The surface the binder covers is a mostly greasy strip with positive charge at its edges. At its center runs a strand of the target, V82 to L85, whose Y84 offers a broad aromatic face. V61 and K86 lie in loops, L69 sits in one helix, and R99 and R100 sit in another. The target is the DUF2325 domain-containing protein from Myxococcota, and the binder is a nanobody, numbered sequentially along the chain shown.

Structures and binding effects alike are computed: they are plausible estimates from a structure prediction model, and nothing here has been measured.

Target sequence: MPPSKSAEPSTVLLLGGKGGLLRHYRDAVEEQGYKLRYFEKRLPSNQRRTLGKVALVVVMVNMMSHALLNQAREAADEGASVVYLKTASVSALRDALSRRA
Starting binder, the first reference: QVQLVESGGGPVEAGGSLRLSCAASGRTSSVLVMAWFRQAPGKEREFLSVLLFVGDSTSIADSVKGRFTMSRDPAKITVYLQMNGLKPEDTAVYYCAAASIYEPGGNKRPSDYDDWGQGTQVTVSS

Folding the sequences together gives this model.
């Protein structure tokens, strides 16, 4: 789903991964016109409503808890697209985002 | 690189059953999903089933639902395709494929997969 030209970009919700790569994850996401919301280990329930319009949930399974996997499934049930990645690499994230352009 | 080896194909009478196996080796830590496809003579590769190793979610093509079941070995990166009620129309080369990206409801195109096996022939006689 391509990003809209609206005043506020759609959100990519990234779950798992390596927190030390956050700047690189953000750069990759913003290059495609999205904004990033990132949670390494859990998405607190009080943060769920602050996400805005989530266009894509990216799940990096190597660093993932069962709680985050369940939250990814819930997002899919609510209509968000979900992509699972085996690795936490920035290049894997870029590839996944490029497939949707 | 991930090497995939299919086995379990062969001749079978209509109405019979076969269980195909696909064993992955090499850089199997990169494997998130494995899938079964088949290709009949003169046709394009047809998606049959995909399994996600996290949580063991499976999806199966409508054309074989109720007859084919995909499963995995709990201890190694190996998947199975149980094929029951075989028909002559099931005659094809059956391929195993692997990928590091999974999209629920997707992963049904051959281009979605990074690594492929050589295939195993299934021949169903009438």
């Amino acid at each position: 789903m391509p990003p809209s030209k609206s005043a506020e970009p759609s959100t990519v919700l990234l779950l798992g991964g390596k927190g030390g790569l956050l700047r690189h994850y953000r750069d990759a996401v913003e290059e495609q016109g999205y904004k990033l919301r990132y949670f390494e280990k859990r998405l607190p329930s009080n943060q769920r409503r602050t996400l805005g319009k989530v266009a894509l949930v990216v799940v990096m399974v190597n660093m993932m808890s069962h709680a985050l996997l369940n939250q990814a499934r819930e997002a899919a049930d609510e209509g968000a697209s979900v992509v699972y990645l085996k690795t936490a690499s920035v290049s894997a994230l870029r590839d996944a985002l490029s497939r949707r352009a | 690189q991930v090497q995939l080896v299919e086995s379990g194909g062969g001749p079978v009478e209509a109405g019979g059953s076969l269980r195909l196996s696909c064993a992955a080796s090499g850089r199997t830590s990169s494997v998130l999903v494995m899938a079964w496809f088949r290709q009949a003579p003169g046709k394009e590769r047809e998606f049959l089933s995909v399994l996600l190793f996290v949580g063991d979610s499976t999806s199966i093509a409508d054309s074989v639902k109720g007859r084919f079941t995909m499963s995995r070995d709990p201890a190694k990166i190996t998947v199975y395709l149980q094929m029951n009620g075989l028909k002559p129309e099931d005659t094809a080369v059956y391929y195993c494929a692997a990928a590091s990206i999974y999209e629920p409801g997707g992963n049904k195109r051959p281009s979605d997969y990074d690594d492929w096996g050589q295939g195993t022939q299934v021949t169903v006689s009438s």

In the starting model, the binder's CDR3 does most of the work. S100 and Y102 make backbone-to-backbone hydrogen bonds with target K86 and Y84. I101 packs against L85 and R99, Y102 against Y84, and P104 against V82 and Y84. E103 touches V83 and forms a salt bridge with R100. From CDR1, L32 packs against V61, Y84, L85 and K86; from CDR2, V54 reaches V61 and L69. Each step below changes the reference, meaning the best design so far.

## Step 1: Y102R

Position 102 is in the middle of CDR3. The tyrosine lies against target Y84 and its backbone hydrogen bonds with the backbone of the same residue. The mutation replaces an aromatic ring with a long, positively charged chain.

Predicted binding is weaker, and the reference stays. The model does not settle on a placement for R102, so no new contact can be read with confidence. A likely reason is the loss of the aromatic surface that faced Y84.

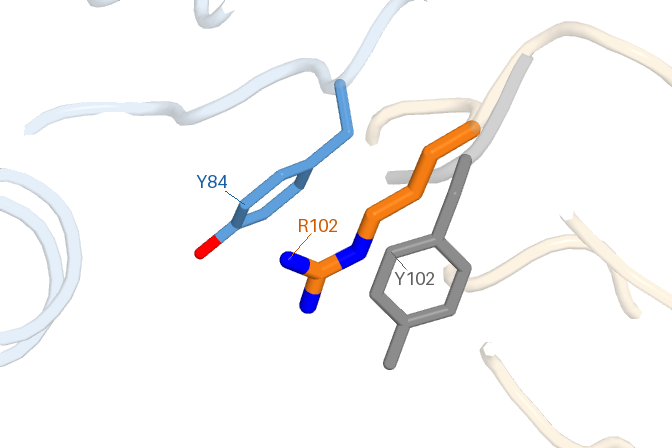
Close-up of Y102R laid onto the earlier design's pose, with the old side chain in gray, the new one in orange and target residue Y84 in blue. In every panel, a dashed line is a polar contact in that particular model; the text goes by what most predictions agree on, which may be fewer bonds.

## Step 2: Y102I

The same tyrosine, with the same packing and backbone bond to target Y84, now becomes isoleucine. This side chain is greasy but smaller, and it has no ring.

Computed binding goes down, and the reference is kept. I102 has no reliable modelled position either. Greasiness alone does not seem to replace the tyrosine, which fits a preference for an aromatic partner to Y84.

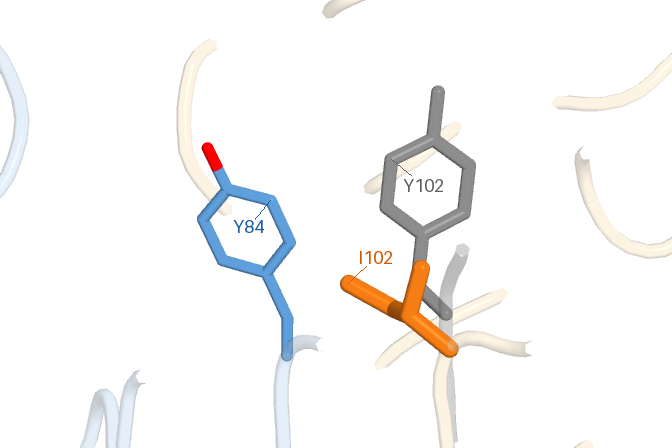
Close-up of Y102I laid onto the earlier design's pose, with target residue Y84.

## Step 3: I101Y

Next door in CDR3, I101 packs against target L85 and R99. The mutation exchanges a compact aliphatic side chain for a larger aromatic one.

There is a predicted gain, and I101Y becomes the new reference. Y101 keeps L85 and R99 and adds V83 and A96, while P104 gives up its packing on V82. The larger side chain probably helps by covering more of the surface between the strand and the helix.

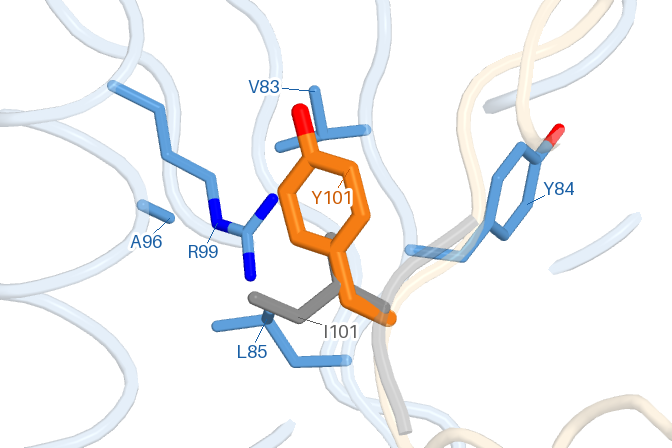
Close-up of I101Y, with target residues V83, Y84, L85, A96 and R99.

## Step 4: V31L/S100L

Two mutations go in together. V31, in CDR1, only grazes target K86. S100, at the start of the CDR3 contact stretch, makes a backbone-to-backbone hydrogen bond with K86.

Predicted affinity decreases, so the reference does not change. Neither leucine is placed with confidence, and the backbone bond at position 100 is no longer seen reliably. Its loss may contribute, but the pair does not show which mutation is responsible.

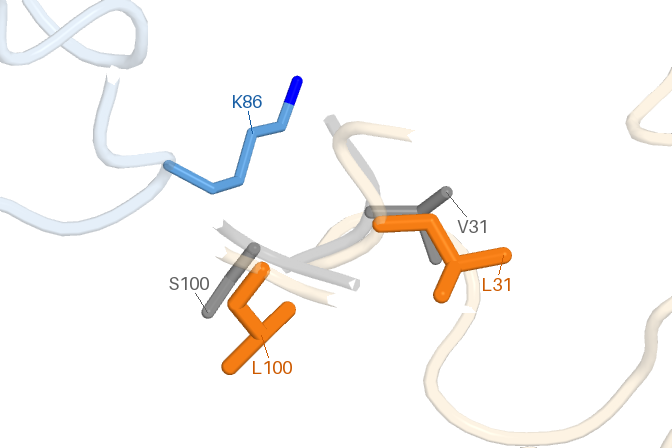
Close-up of S100L and V31L, with target residue K86.

## Step 5: S30D/E103Y

S30, in CDR1, has slight contact with target K86. E103, in CDR3, packs against V83 and pairs its negative charge with the positive charge of R100. The double mutation adds an acid at 30 and removes one at 103.

The pair is predicted to bind less well than the reference, which stays in place. D30 makes only light contact with K86 and T87. Y103 still packs on V83 but has no salt bridge. Around it, Y101 gains a hydrogen bond to R99 but loses its packing on L85 and A96, and P104 regains V82. The lost charge pair is a plausible cause, though this step alone cannot separate the two mutations.

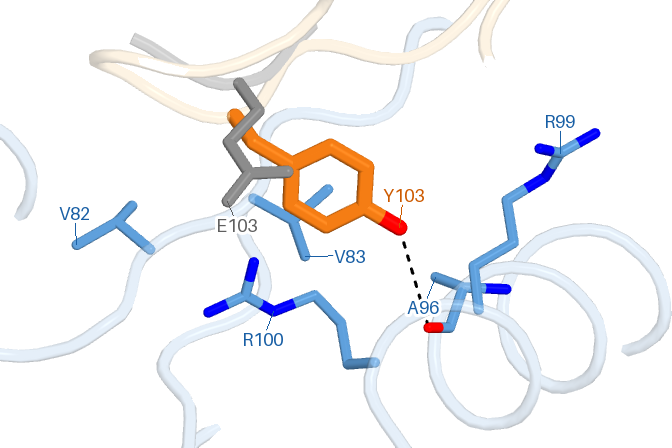
Close-up of E103Y, with target residues V82, V83, A96, R99 and R100.

## Step 6: Y101R/P104Y

Both mutations are in CDR3. Y101 packs against target V83, L85, A96 and R99, and P104 packs against Y84. One becomes a charged chain, the other an aromatic one.

Predicted binding is about the same, and the reference is retained. R101 keeps L85 and R99 and forms a salt bridge with D95, but it also puts its positive charge near that of R99. Y104 packs on A76 and V82 and gains a backbone-to-backbone hydrogen bond with V82. The new contacts may be offset by the lost packing and the like charges; the separate contributions remain unknown.

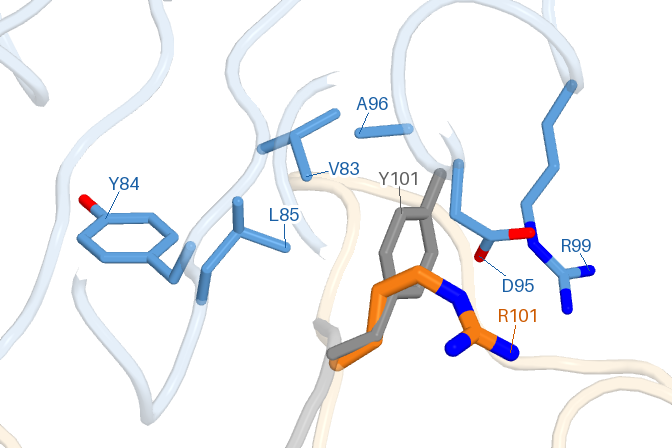
Close-up of Y101R, with target residues V83, Y84, L85, D95, A96 and R99.

## Step 7: E103Y

Here the CDR3 change from step 5 is tested alone. In the reference, E103 packs on target V83 and holds a salt bridge with R100.

Computed binding falls, and the reference remains. This time the model gives Y103 no dependable position. Since S30 is untouched, the result shows that E103Y is unfavorable by itself in the predictions. Losing the negative charge opposite R100 is the simplest explanation.

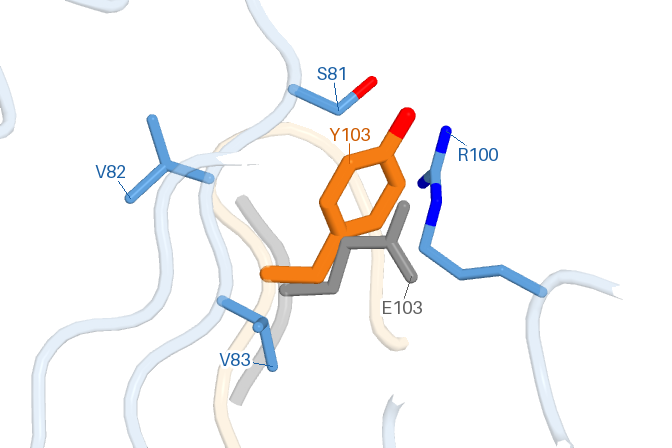
Close-up of E103Y, with target residues S81, V82, V83 and R100.

## Step 8: Y102G

Position 102 is revisited with glycine, which has essentially no side chain. The tyrosine it replaces combines packing on target Y84 with a backbone-to-backbone hydrogen bond.

The result is a predicted loss, and the reference carries on. G102 keeps the backbone bond with Y84, but the packing is gone. This is an informative contrast: the backbone bond alone does not appear to be enough, and the tyrosine's side chain seems to contribute as well.

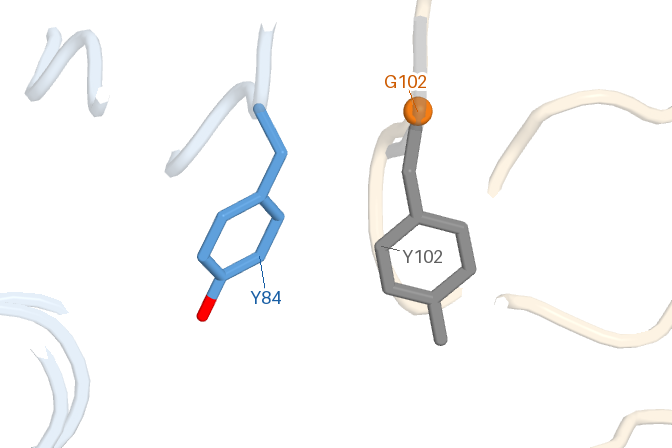
Close-up of Y102G, with target residue Y84.

## Step 9: V31I

V31 in CDR1 sits at the rim and has only slight contact with target K86. Isoleucine is a close relative, one carbon larger and just as greasy.

Predicted affinity is essentially unchanged, so the reference stands. I31 also just grazes K86. With so little contact before or after, a small change in size probably has little to act on.

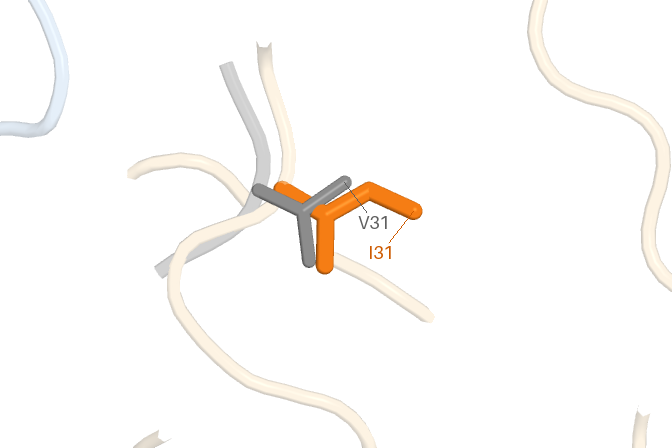
Close-up of V31I, with no target residue close enough to be drawn.

## Step 10: D56G

D56 is in CDR2 and has no steady contact with the target. Glycine removes both its side chain and its negative charge.

Predicted binding is weaker, and D56 stays in the reference. G56 has no confidently modelled placement, and the contacts do not explain the loss. The aspartate may matter indirectly, but nothing in the modelled interface shows how.

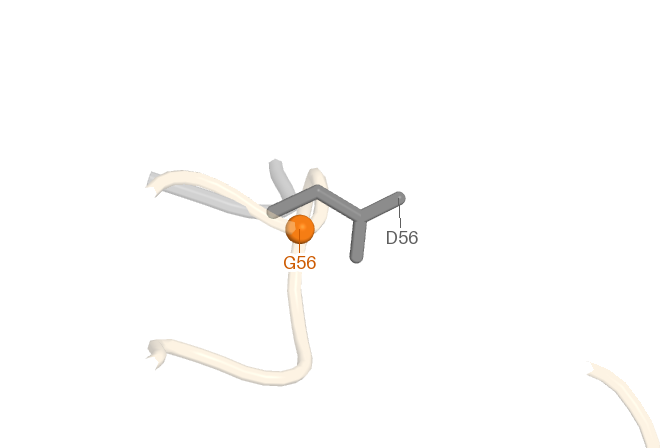
Close-up of D56G, with no target residue close enough to be drawn.

## Step 11: S29A

S29, in CDR1, lies at the edge of the interface and has marginal contact with target K86. Alanine removes its hydroxyl group and leaves a small side chain.

The model sees no clear change, and the reference is kept. A29 has the same faint contact with K86. The hydroxyl probably contributes little to predicted binding here.

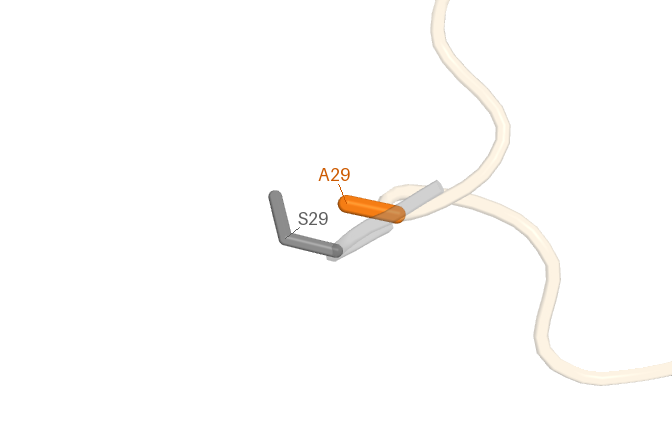
Close-up of S29A, with no target residue close enough to be drawn.

## Step 12: Y102M

Methionine now takes the place of Y102, the CDR3 residue that packs on target Y84 and hydrogen bonds to it through the backbone. Methionine is long, flexible and greasy, but not aromatic.

The predicted loss is large, and the reference is unchanged. M102 cannot be placed with confidence. As with isoleucine, a greasy side chain does not make up for the missing ring, which again suggests that aromatic character matters here.

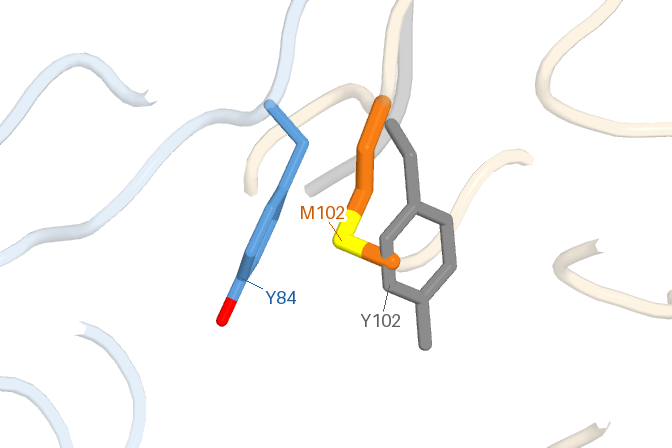
Close-up of Y102M laid onto the earlier design's pose, with target residue Y84.

## Step 13: Y101A

Y101 now spans target V83, L85, A96 and R99. Alanine cuts this CDR3 side chain back to a single methyl group.

Computed binding goes down, and the reference keeps its tyrosine. A101 has only light contact with Y84, L85 and R99, and V54 in CDR2 no longer packs on V61. The likely reason is lost contact area: alanine is too small to cover what tyrosine covered.

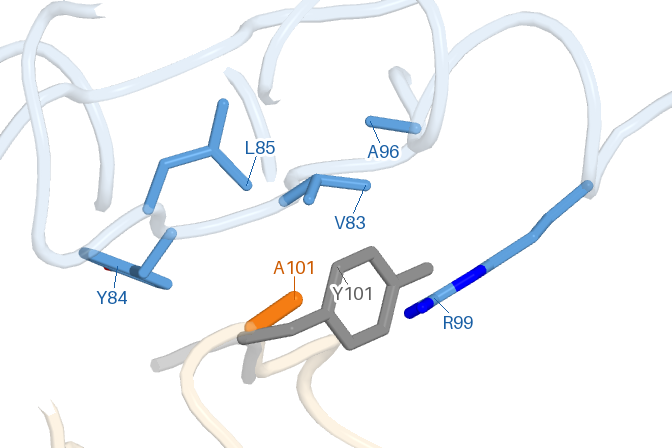
Close-up of Y101A, with target residues V83, Y84, L85, A96 and R99.

## Step 14: G55L/T58I

Both mutations are in CDR2. G55 only brushes target R73, and T58 has no steady contact with the target. Each is replaced by a larger, greasier residue.

Predicted binding is stronger, and the double mutant becomes the reference. L55 packs on L69 and Y84, and nearby L52 now packs on Y84 too. I58 still has no steady target contact. The added greasy contact from L55 is a reasonable explanation, but the two mutations were not tested apart, so I58 may also play a part.

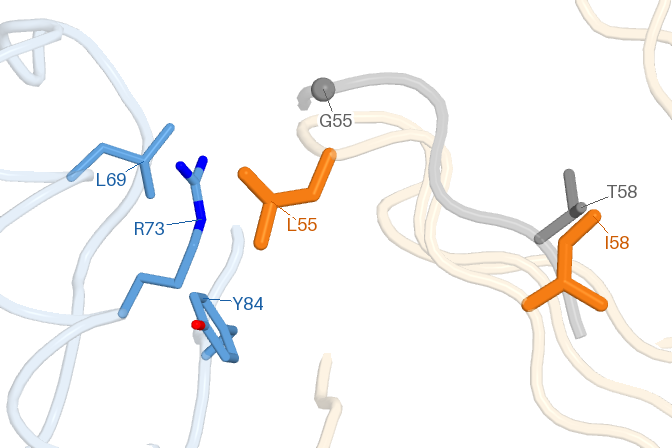
Close-up of G55L and T58I, with target residues L69, R73 and Y84.

## Step 15: Y102H/E103Y

Two neighboring CDR3 residues change at once. Y102 provides packing and a backbone bond at target Y84; E103 packs on V83 and pairs with R100. Histidine keeps a ring, but a smaller and more polar one.

Predicted affinity drops sharply, and the reference holds. Neither new side chain has a trustworthy position. Loss of the acid at 103 probably contributes, since E103Y alone is also unfavorable in the predictions. The share due to histidine cannot be isolated.

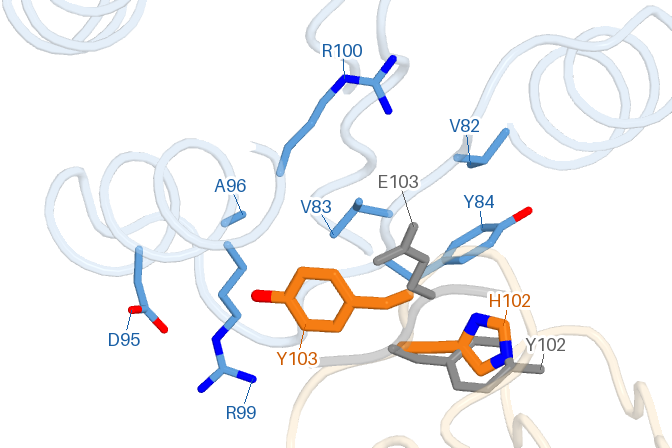
Close-up of E103Y and Y102H, with target residues V82, V83, Y84, D95, A96, R99 and R100.

## Step 16: P104V

P104, late in the CDR3 contact stretch, packs on target Y84. Valine is similar in size and also greasy, but it lacks proline's closed ring through the backbone.

This mutation brings a predicted gain and is carried forward. V104 keeps Y84, adds packing on A76 and V82, and makes a backbone-to-backbone hydrogen bond with V82. Replacing proline probably helps by freeing the backbone to form that bond, while valine keeps a greasy surface against the target.

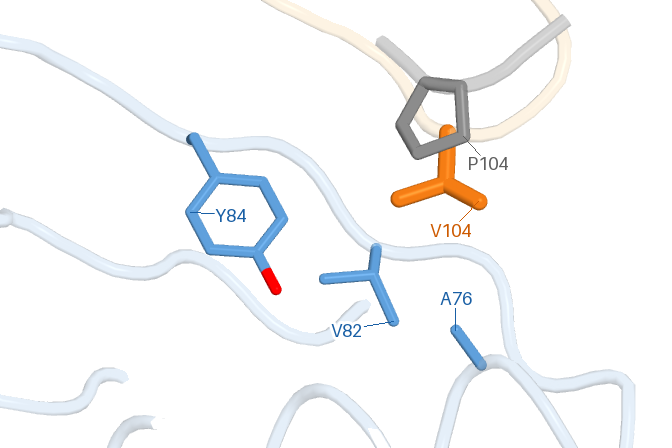
Close-up of P104V, with target residues A76, V82 and Y84.

## The final design

The last reference is the best design overall. It carries I101Y, G55L/T58I and P104V, and its predicted binding is far stronger than that of the starting binder. The model is confident in its interface.

Final binder: QVQLVESGGGPVEAGGSLRLSCAASGRTSSVLVMAWFRQAPGKEREFLSVLLFVLDSISIADSVKGRFTMSRDPAKITVYLQMNGLKPEDTAVYYCAAASYYEVGGNKRPSDYDDWGQGTQVTVSS

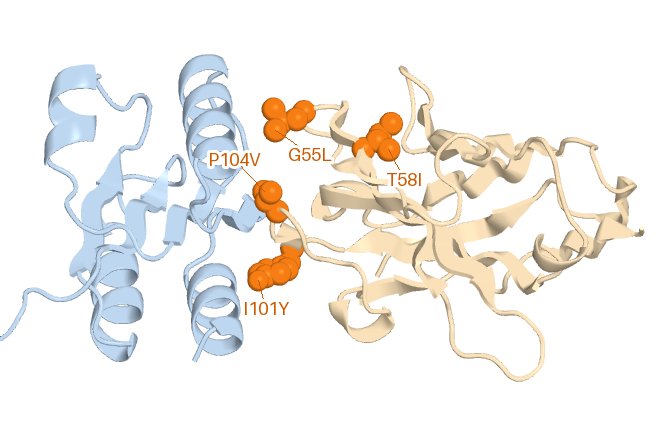
The whole final complex, with the target in pale blue, the binder in pale orange and the side chains that differ from the start shown as orange spheres.

## What this target wants from a binder

The predictions favor a CDR3 that runs along the target strand and combines backbone hydrogen bonds with well-matched side chains. Position 102 should stay tyrosine: arginine, isoleucine, methionine and glycine are each predicted to be worse, and histidine has only been tried alongside E103Y. Position 101 favors a large side chain. Tyrosine is predicted to beat isoleucine and alanine, while arginine looks tolerable only in a pair whose effects are not separated.

Position 103 calls for a negative charge to meet R100, so tyrosine is best avoided there. At 104, valine suits the greasy surface and allows a backbone bond with V82. S100 also makes a backbone bond, with K86, but its own importance is untested.

In CDR2, a greasy residue at 55 looks promising near L69 and Y84, with the credit still shared with T58I. D56 is worth keeping, even though its role is unclear. In CDR1, L32 makes broad contact but was never varied, while small changes at the rim, such as S29A and V31I, are expected to matter little.